# Fitting a nanobody to the helices of a PadR-family regulator

The surface this nanobody covers is a group of helices and their neighbouring loops, where aliphatic and aromatic side chains lie among charged ones. It belongs to a PadR N-terminal domain-containing transcription regulator from Brevibacterium aurantiacum. All structures and effects on binding here are computed, not measured, and rest on how a structure prediction model rates the interface.

Target sequence: MAPRRPNEDEEWLDARIESWVETYKKSMLTPAILALIAEHQPAGIATITDALTQRTGWQITERGLYRNVKRLQDSGFIANTDVNAPRTGAKRKELSLTKIGKEFLAGITDNFIELPDK

Starting nanobody: QVQLQESGGGLVQAGGSLRLSCAASGSISNIHSEGWYRQAPGKQRELVAHSIFGLLIKYADSVKGRFTISRDNAKNTVYLQMNSLKPEDTAVYYCNAADPRGFLRGLGYWGQGTQVTVSS

The predicted pose of the binder on its target:
């Protein structure tokens, strides 16, 4: 028996919603990364990568996260400090938000749309 | 079918504290967003607290510093800790929650509400 016309409309709508959700996830990387740095700072990239996956379920590689972090550093929102690892003495970079980074995150968060009542 | 159930409301004296809980049942397994809203008689429902991923949190100005939204993913439960309660906090409190897909289709699911009454 052939599918009903309403079922085909539902499949079309589902595809449109899924496409929009993927765009939303991509746009949300900036505020999510900044918020995780604010929560964990001072923190290395591996820590932030793991926290992003645990908190959102999104899959991102450390390389992908690094590219986003570097862009945000270049914009002045994230600062690096070099610290020595206690066991090895090797230097590693720890991330923190700058003052402007904190303001940027707050501005983004303040502009999220509220869930409708109905 | 997903259901949300609020609990923890009741009568409390001004200055007191309550903790509201919102338990999700059914197919919601990973909460993307959650919120608490309240509605006093004759007034529009208003935002109290909203959270995305438990990270991106917005509070109504009237509750900042007094209320805290949080979640326990293992229990699939959202909380609202309400401290320093005032008579103007009296309302029916509703929770709203969604997984990533449900967030956009119906903008999540709503509970039935729990009454909070703050006496002076």
């Amino acid at each position: 028996m052939a599918p009903r016309r309403p079922n085909e409309d539902e499949e079309w709508l589902d595809a449109r919603i899924e496409s929009w959700v993927e765009t939303y996830k991509k746009s949300m990387l900036t505020p999510a990364i900044l918020a995780l740095i604010a929560e964990h700072q001072p923190a290395g990239i591996a820590t932030i990568t793991d926290a992003l996956t645990q908190r959102t379920g999104w899959q991102i590689t450390e390389r992908g996260l690094y590219r986003n972090v570097k862009r945000l550093q270049d914009s002045g929102f994230i600062a690096n400090t070099d610290v020595n690892a206690p066991r090895t003495g090797a230097k590693r970079k720890e991330l923190s938000l700058t003052k402007i980074g904190k303001e940027f995150l707050a501005g983004i968060t303040d502009n999220f749309i509220e869930l409708p009542d109905k | 079918q997903v259901q949300l159930q609020e609990s923890g409301g009741g009568l409390v004296q001004a200055g007191g504290s309550l903790r509201l809980s919102c338990a999700a049942s059914g197919s919601i397994s990973n909460i993307h967003s959650e919120g608490w809203y309240r509605q006093a008689p004759g007034k529009q429902r208003e935002l109290v607290a909203h959270s995305i991923f438990g990270l991106l949190i917005k509070y109504a100005d009237s509750v900042k510093g007094r209320f805290t939204i949080s979640r326990d993913n293992a229990k699939n439960t959202v909380y609202l800790q309400m401290n320093s309660l005032k008579p103007e906090d009296t309302a029916v409190y509703y929770c709203n929650a969604a997984d990533p897909r449900g967030f956009l289709r119906g903008l999540g699911y709503w509970g039935q509400g729990t009454q909070v009454t703050v006496s002076s």

Numbering runs sequentially along each chain, with no antibody scheme. At the start, CDR2 lies against target residues including Pro31, Leu36 and Phe112, while CDR3 reaches Trp20, Val21 and Leu115. Each step mutates the nanobody and is compared with the baseline, the best design so far.

## 1. Positions 56 and 104

With arginine in place of Leu56 and glutamate in place of Leu104, predicted binding is reduced. In CDR2, Leu56 rests on the target's Pro31 and Phe112; in CDR3, Leu104 rests on the target's Trp20 and Val21. The variant cannot be placed reliably, plausibly because charges are costly to bury against such nonpolar partners. The starting design remains the baseline.

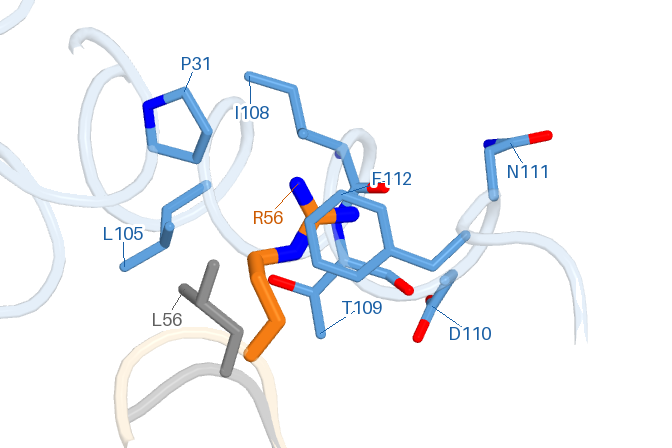
Arginine in place of Leu56, overlaid on the earlier pose near target Pro31 and Phe112, with the old side chain gray, the new one orange and target residues blue. The close-ups each come from a single predicted structure, whose polar contacts are dashed; a bond that most other predictions lack is treated as absent in the text.

## 2. Positions 100 and 103

Isoleucine in place of Pro100 and tyrosine in place of Phe103, both in CDR3, are predicted to improve binding. The proline has no steady partner, whereas isoleucine reaches the target's Val21, Tyr24, Lys25 and Trp58. Phe103 lies against target Leu115; tyrosine meets target Tyr24 and Ile113 and hydrogen-bonds to the Ile113 backbone.

Together these gains seem to outweigh a lost salt bridge between binder Arg105 and target Asp14. Both mutations enter the baseline.

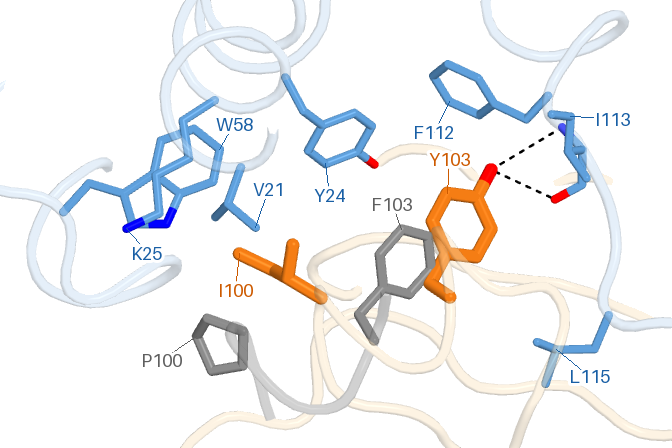
Isoleucine in place of Pro100 and tyrosine in place of Phe103, with target Val21, Tyr24 and Ile113.

## 3. Positions 33 and 101

Computed binding goes down with leucine in place of Ser33 and tyrosine in place of Arg101. Ser33, in CDR1, only grazes target Leu115, while Arg101, in CDR3, contacts target Ile17 and forms a salt bridge with target Glu18. The variant's pose is uncertain. Crowding at 33 or the missing charge at 101 could be responsible, and neither mutation is kept.

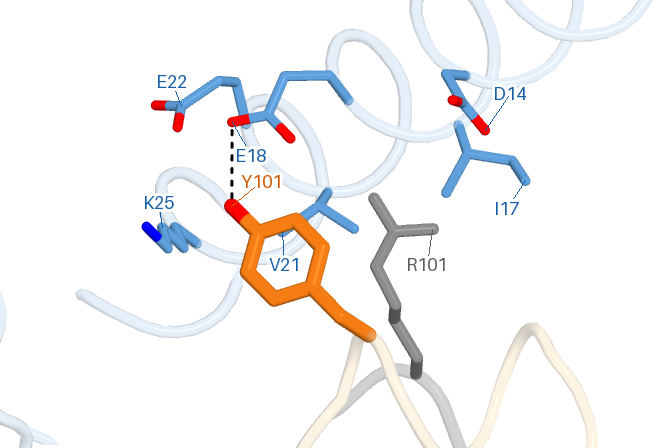
Tyrosine in place of Arg101, near target Ile17 and Glu18.

## 4. Positions 54, 55 and 103

Serine in place of Gly54, threonine in place of Leu55 and proline in place of Tyr103 are strongly disfavored by the calculation. In the baseline's CDR2, Gly54 brushes target Arg55, and Leu55 nestles against the target's Ala35, Leu36 and Arg55. No dependable pose emerges. Threonine offers less nonpolar surface, and proline cannot reproduce the tyrosine's ring contacts, so both CDR2 and CDR3 may suffer. The baseline stands.

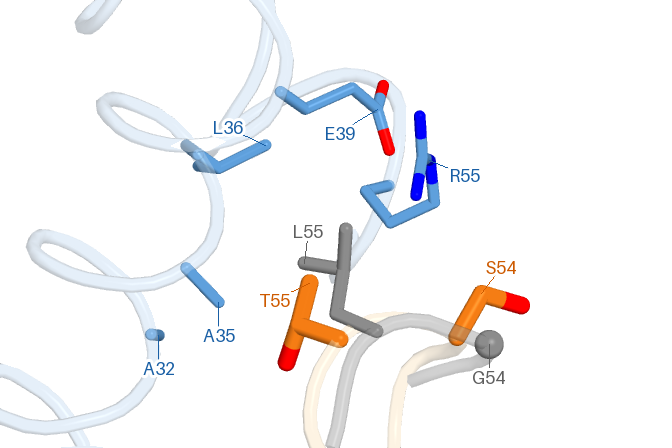
Serine in place of Gly54 and threonine in place of Leu55, overlaid on the earlier pose near target Ala35, Leu36 and Arg55.

## 5. Positions 29, 53 and 105

Predicted binding is improved by glycine in place of Ser29, leucine in place of Phe53 and leucine in place of Arg105. Position 29, in CDR1, has no lasting target contact either way. In CDR2, Leu53 keeps the phenylalanine's contacts with target Thr56 and Trp58 but gives up Met28 and Ala32. In CDR3, an idle arginine becomes a leucine that skims target Trp20.

Framework Trp110 also gains a hydrogen bond to the backbone of target Pro116. These shifts do not clearly explain the gain, but all three mutations carry forward.

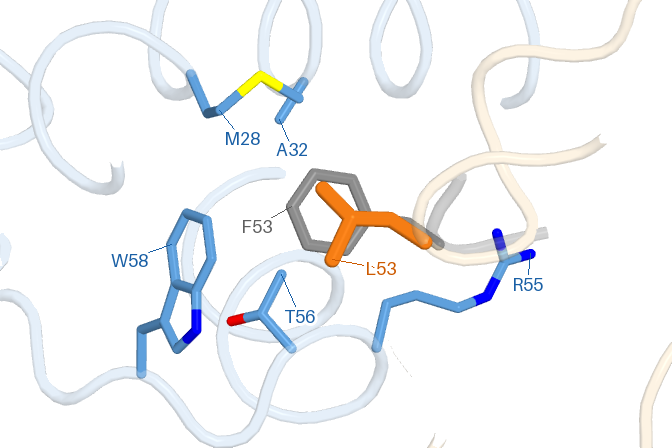
Leucine in place of Phe53, with target Met28, Ala32, Thr56 and Trp58.

## 6. Positions 55 and 99

Isoleucine in place of Leu55, with serine in place of Asp99, is predicted to impair binding severely. Isoleucine, which branches closer to the backbone, holds target Leu36 and Arg55 but loses Ala32 and Ala35. Position 99 has no stable partner on the target in either form, yet binder Leu104 leaves target Trp20. Asp99 may help shape CDR3, so the isoleucine cannot be singled out. Both mutations are dropped.

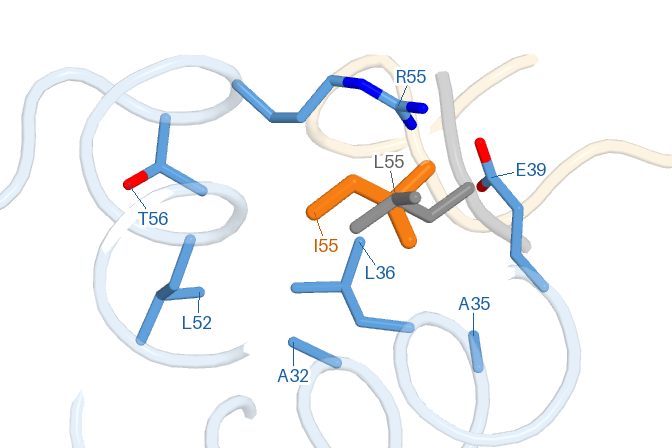
Isoleucine in place of Leu55, among target Ala32, Ala35, Leu36 and Arg55.

## 7. Positions 33 and 101

A variant with leucine in place of Ser33 and glycine in place of Arg101 is far inferior by the score. Its placement is unresolved. Glycine removes the side chain that lies along target Ile17 and may loosen CDR3. However, step 3 shares Leu33, so extra bulk near target Leu115 is also a suspect. The baseline stays.

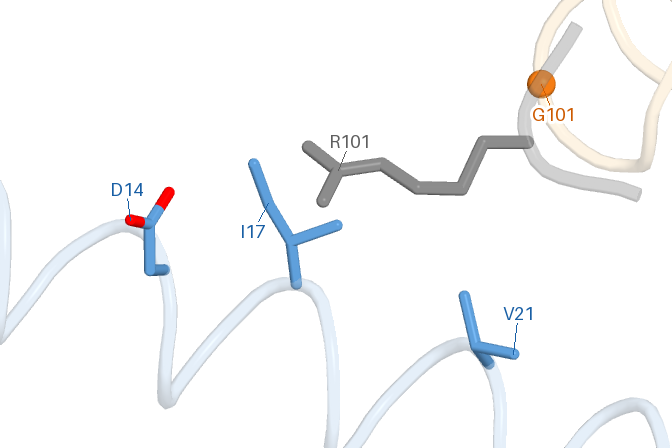
Glycine in place of Arg101, overlaid on the earlier pose near target Asp14, Ile17 and Val21.

## 8. Positions 103 and 104

With methionine in place of Tyr103 and lysine in place of Leu104, computed binding goes down steeply. The model finds no convincing arrangement. Methionine lacks the hydroxyl that probably bonds to the backbone of target Ile113, and lysine brings a charge to where leucine covers target Trp20, Val21 and Tyr24. Neither is retained.

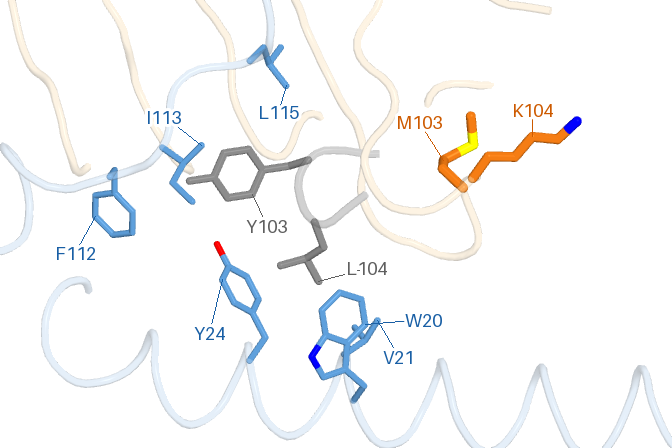
Methionine in place of Tyr103 and lysine in place of Leu104, overlaid on the earlier pose near target Trp20, Tyr24 and Ile113.

## 9. Positions 55 and 104

Valine in place of Leu55 and tryptophan in place of Leu104 leave predicted binding greatly reduced. Both are hydrophobic, yet the pose becomes unreliable. Size may matter: valine could fall short of the target's Ala35 and Leu36, and tryptophan could crowd its Trp20 and Tyr24. Both leucines remain.

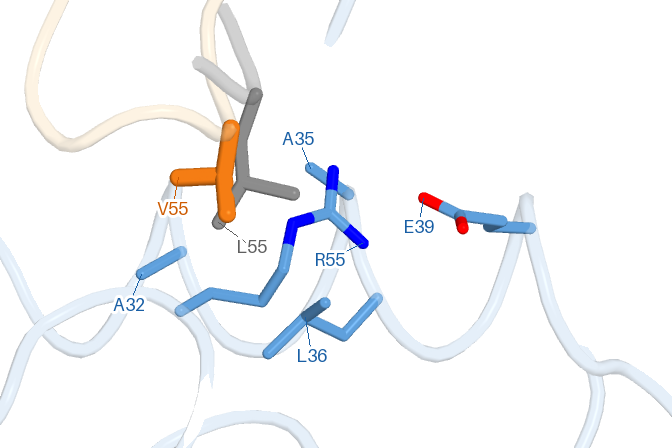
Valine in place of Leu55, near target Ala32, Ala35 and Leu36.

## 10. Positions 29, 100 and 103

The calculation heavily disfavors serine in place of Gly29, leucine in place of Ile100 and phenylalanine in place of Tyr103. Though the changes are chemically modest, the variant has no trustworthy pose. Phenylalanine gives up the hydroxyl near target Ile113, and leucine presents a different shape to target Val21, Tyr24 and Lys25. Any of the three could contribute, and the baseline holds.

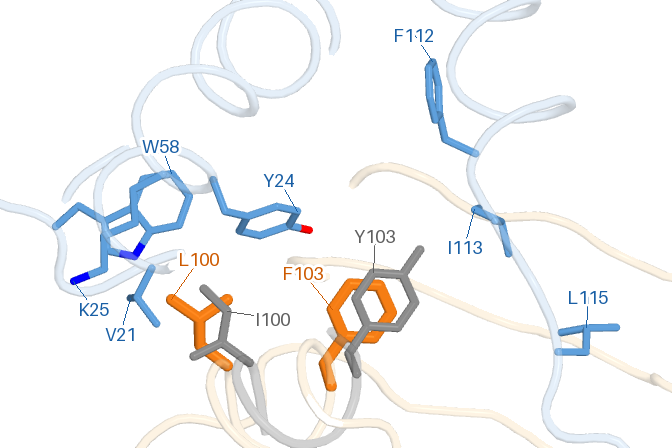
Leucine in place of Ile100 and phenylalanine in place of Tyr103, with target Val21, Tyr24, Lys25 and Ile113.

## 11. Positions 104 and 106

Phenylalanine in place of Leu104 and serine in place of Gly106 are predicted to impair binding substantially. The ring keeps target Trp20 and Tyr24 but loses Val21. Serine, also in CDR3, adds only a glancing touch on target Asp117 to glycine's faint one on Pro116.

Binder Tyr103 also parts from target Tyr24, and framework Leu47 and Asn96 from target Glu114 and Leu115, suggesting that the added bulk unsettles the wider fit. The pair is discarded.

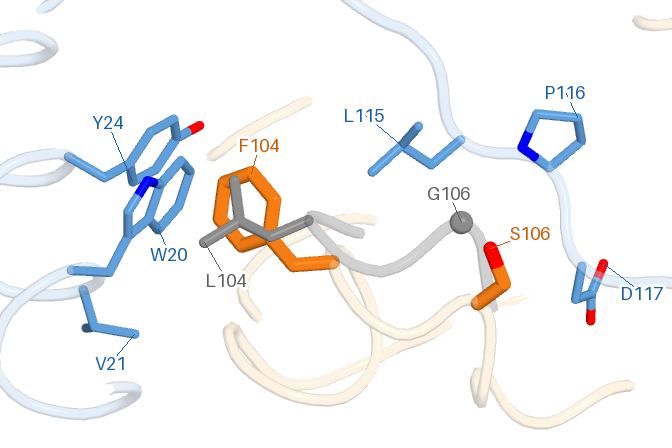
Phenylalanine in place of Leu104 and serine in place of Gly106, with target Trp20, Val21, Tyr24 and Pro116.

## 12. Positions 53 and 56

With tyrosine in place of Leu53 and phenylalanine in place of Leu56, predicted binding is essentially unchanged. Tyr53 retains target Thr56 and Trp58 and adds contact with target Arg55, including a backbone hydrogen bond. Phe56 spreads beyond the target's Pro31 and Phe112 to its Met28, Ala35, Leu105 and Thr109.

Meanwhile, binder Lys58 loses its salt bridge to target Glu114, and binder Trp110 its bond to target Pro116. Gains and losses may cancel, and the baseline is kept.

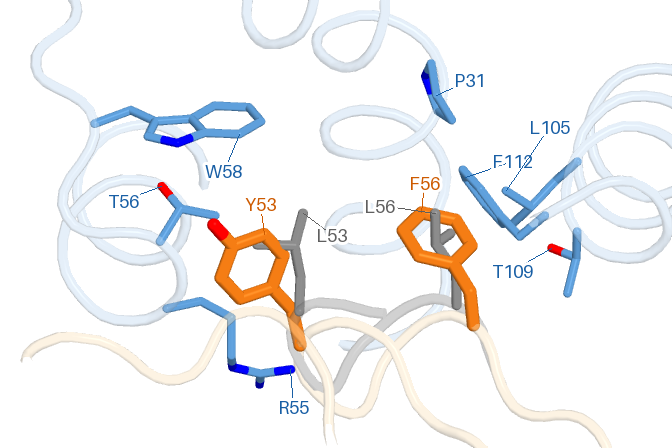
Tyrosine in place of Leu53 and phenylalanine in place of Leu56, with target Pro31, Arg55, Trp58 and Phe112.

## 13. Positions 29, 100 and 105

Computed binding goes down sharply with serine in place of Gly29, leucine in place of Ile100 and arginine in place of Leu105. Position 29 still lacks a steady partner, and Leu100 meets the same target residues as isoleucine. Arg105 abandons the light touch on target Trp20, binder Leu104 loses target Val21, and binder Trp110 loses its bond to target Pro116. A shift in CDR3 is possible, though the contacts say little about so large a drop. Nothing carries forward.

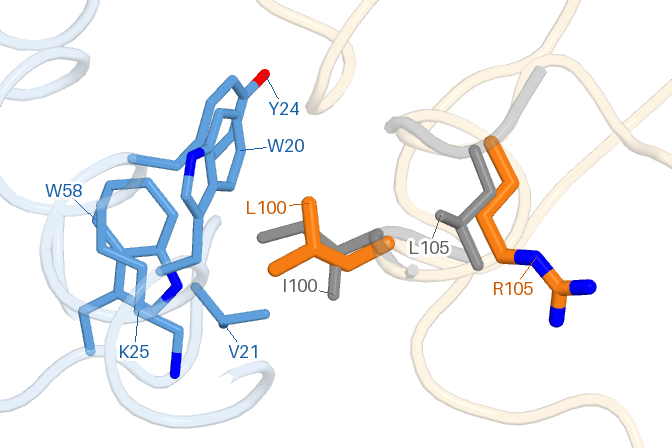
Leucine in place of Ile100 and arginine in place of Leu105, with target Trp20, Val21, Tyr24 and Lys25.

## 14. Positions 54, 55 and 104

Asparagine in place of Gly54, tyrosine in place of Leu55 and isoleucine in place of Leu104 make a design that is much inferior by the score. Its position on the target is doubtful. The larger CDR2 residues may not fit beside target Leu36 and Arg55, while isoleucine reshapes the contact with target Trp20. All three are set aside.

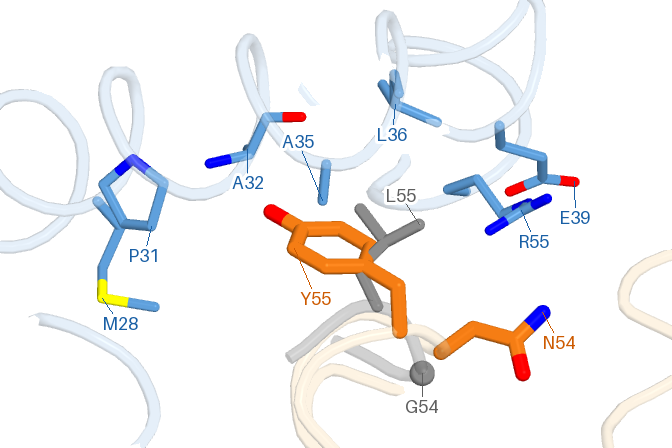
Asparagine in place of Gly54 and tyrosine in place of Leu55, near target Ala35, Leu36 and Arg55.

## 15. Positions 32, 52 and 56

Predicted binding is greatly reduced with phenylalanine in place of His32, leucine in place of Ile52 and glycine in place of Leu56. No credible pose results. Phenylalanine cannot make the hydrogen bond that His32, in CDR1, forms with target Tyr24. The CDR2 mutations reshape one side chain against target Phe112 and remove another, probably leaving a gap. The baseline remains.

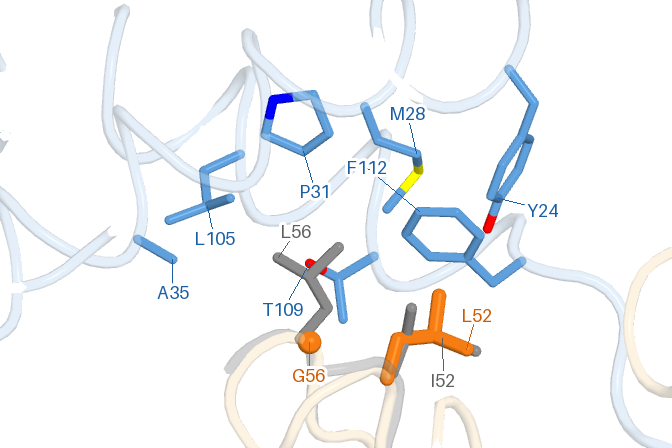
Leucine in place of Ile52 and glycine in place of Leu56, overlaid on the earlier pose near target Pro31 and Phe112.

## 16. Positions 56, 101 and 104

Phenylalanine in place of Leu56, methionine in place of Arg101 and tryptophan in place of Leu104 are strongly disfavored by the calculation. The model cannot settle the complex. Phe56 is accommodated in step 12, so suspicion falls more on CDR3, where methionine removes a charge near target Ile17 and tryptophan, as in step 9, may crowd target Trp20. The baseline is unaltered.

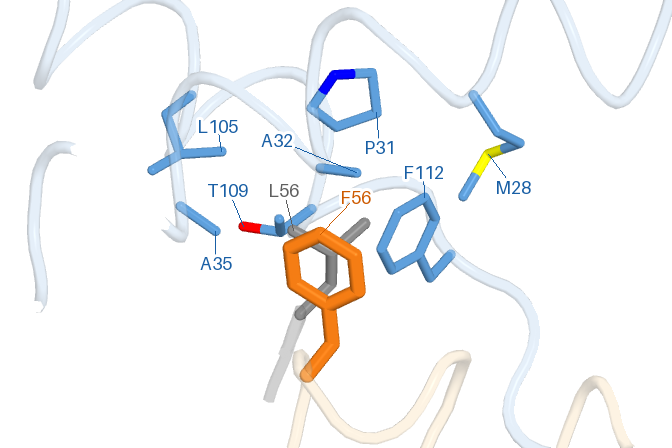
Phenylalanine in place of Leu56, near target Pro31, Thr109 and Phe112.

## 17. Positions 55 and 56

With isoleucine in place of Leu55 and phenylalanine in place of Leu56, computed binding goes up greatly. Ile55 keeps target Ala32, Leu36 and Arg55 but yields Ala35. Phe56 covers that alanine and reaches target Ala32 and Thr109, while keeping Pro31 and Phe112. Elsewhere, framework Tyr37 gains contact with target Pro116 and a hydrogen bond to its backbone, although binder Leu47 and Lys58 let go of target Glu114.

Neither mutation brings a gain with its earlier companions. Here they appear complementary, with the ring filling space the isoleucine leaves. Both join the baseline.

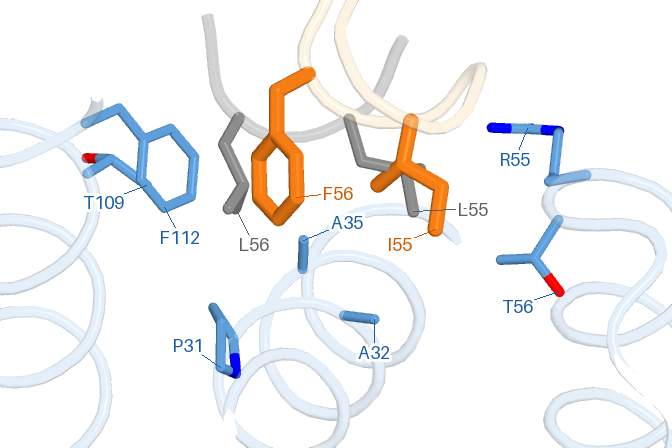
Isoleucine in place of Leu55 and phenylalanine in place of Leu56, with target Pro31, Ala32, Ala35 and Phe112.

## 18. Positions 56 and 100

Leucine in place of Phe56 and proline in place of Ile100, both starting residues, are predicted to impair binding markedly. Of their previous target partners, position 56 retains only Pro31 and position 100 only Lys25. Binder Tyr37 also loses its bond to target Pro116. A new salt bridge from binder Arg101 to target Asp14 apparently cannot offset the lost nonpolar contact. Phe56 and Ile100 stay.

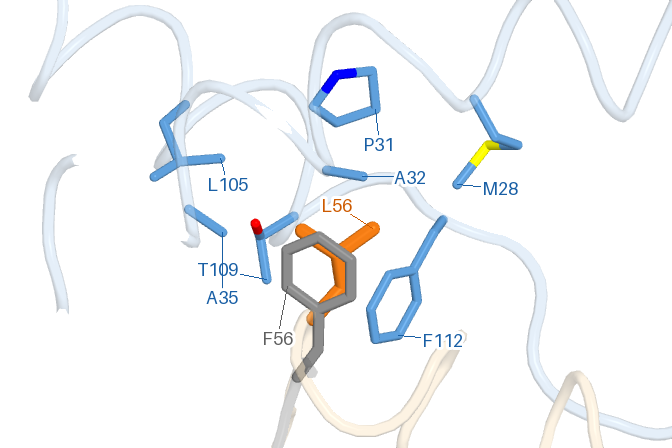
Leucine in place of Phe56, with target Pro31, Ala35, Thr109 and Phe112.

## 19. Positions 50 and 101

Arginine in place of His50 and valine in place of Arg101 leave predicted binding about unchanged. In CDR2, position 50 trades contact with target Leu115 for a salt bridge to target Glu114, which binder Lys58 also regains. Val101 gives up target Ile17 and the Glu18 salt bridge, and only grazes Val21. Electrostatic gains may balance the losses, suggesting that Arg101 is replaceable in some settings. The baseline is retained.

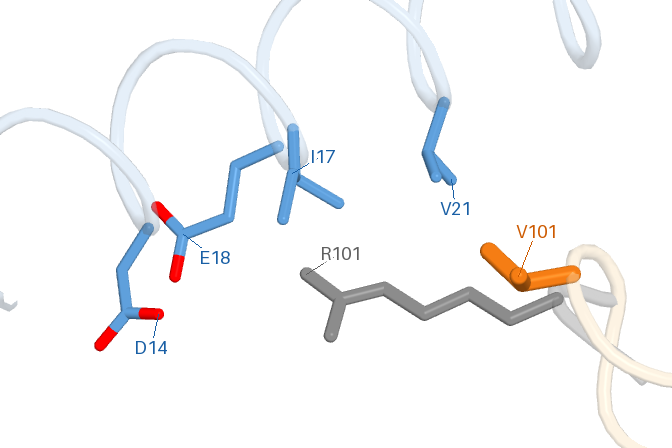
Valine in place of Arg101, near target Ile17, Glu18 and Val21.

## The resulting design

The best design comes from step 17. It differs from the start by Gly29, Leu53, Ile55, Phe56, Ile100, Tyr103 and Leu105. It is far superior by the score, and its interface is modelled with confidence.

Final nanobody: QVQLQESGGGLVQAGGSLRLSCAASGSIGNIHSEGWYRQAPGKQRELVAHSILGIFIKYADSVKGRFTISRDNAKNTVYLQMNSLKPEDTAVYYCNAADIRGYLLGLGYWGQGTQVTVSS

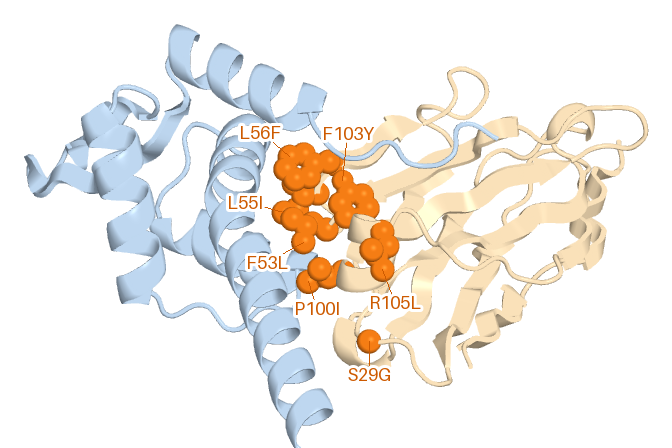
The final complex, with the target pale blue, the binder pale orange and side chains that differ from the start as orange spheres.

## What this target wants

The predictions favor two closely fitted hydrophobic patches. In CDR2, that means Ile55 beside an aromatic Phe56, together covering the target's Pro31, Ala32, Ala35, Leu36 and Phe112, flanked by aliphatic Ile52 and Leu53. In CDR3, it means a branched Ile100 against target Val21 and Tyr24, and a medium-sized Leu104 against target Trp20.

Around these patches, the favored design places hydrogen-bonding rings: binder His32 at target Tyr24, and binder Tyr103 and Tyr37 at the backbone of target Ile113 and Pro116. Salt bridges appear more negotiable, since computed binding can rise even as one is lost.

The calculations disfavor variants with charge at binder positions 56 or 104, large rings at 104, leucine at 33, a replacement for Gly54, or no tyrosine at 103. Because every mutation comes with others, these are inferences about combinations, and the predictions favor choosing neighbouring side chains such as 55 and 56 together.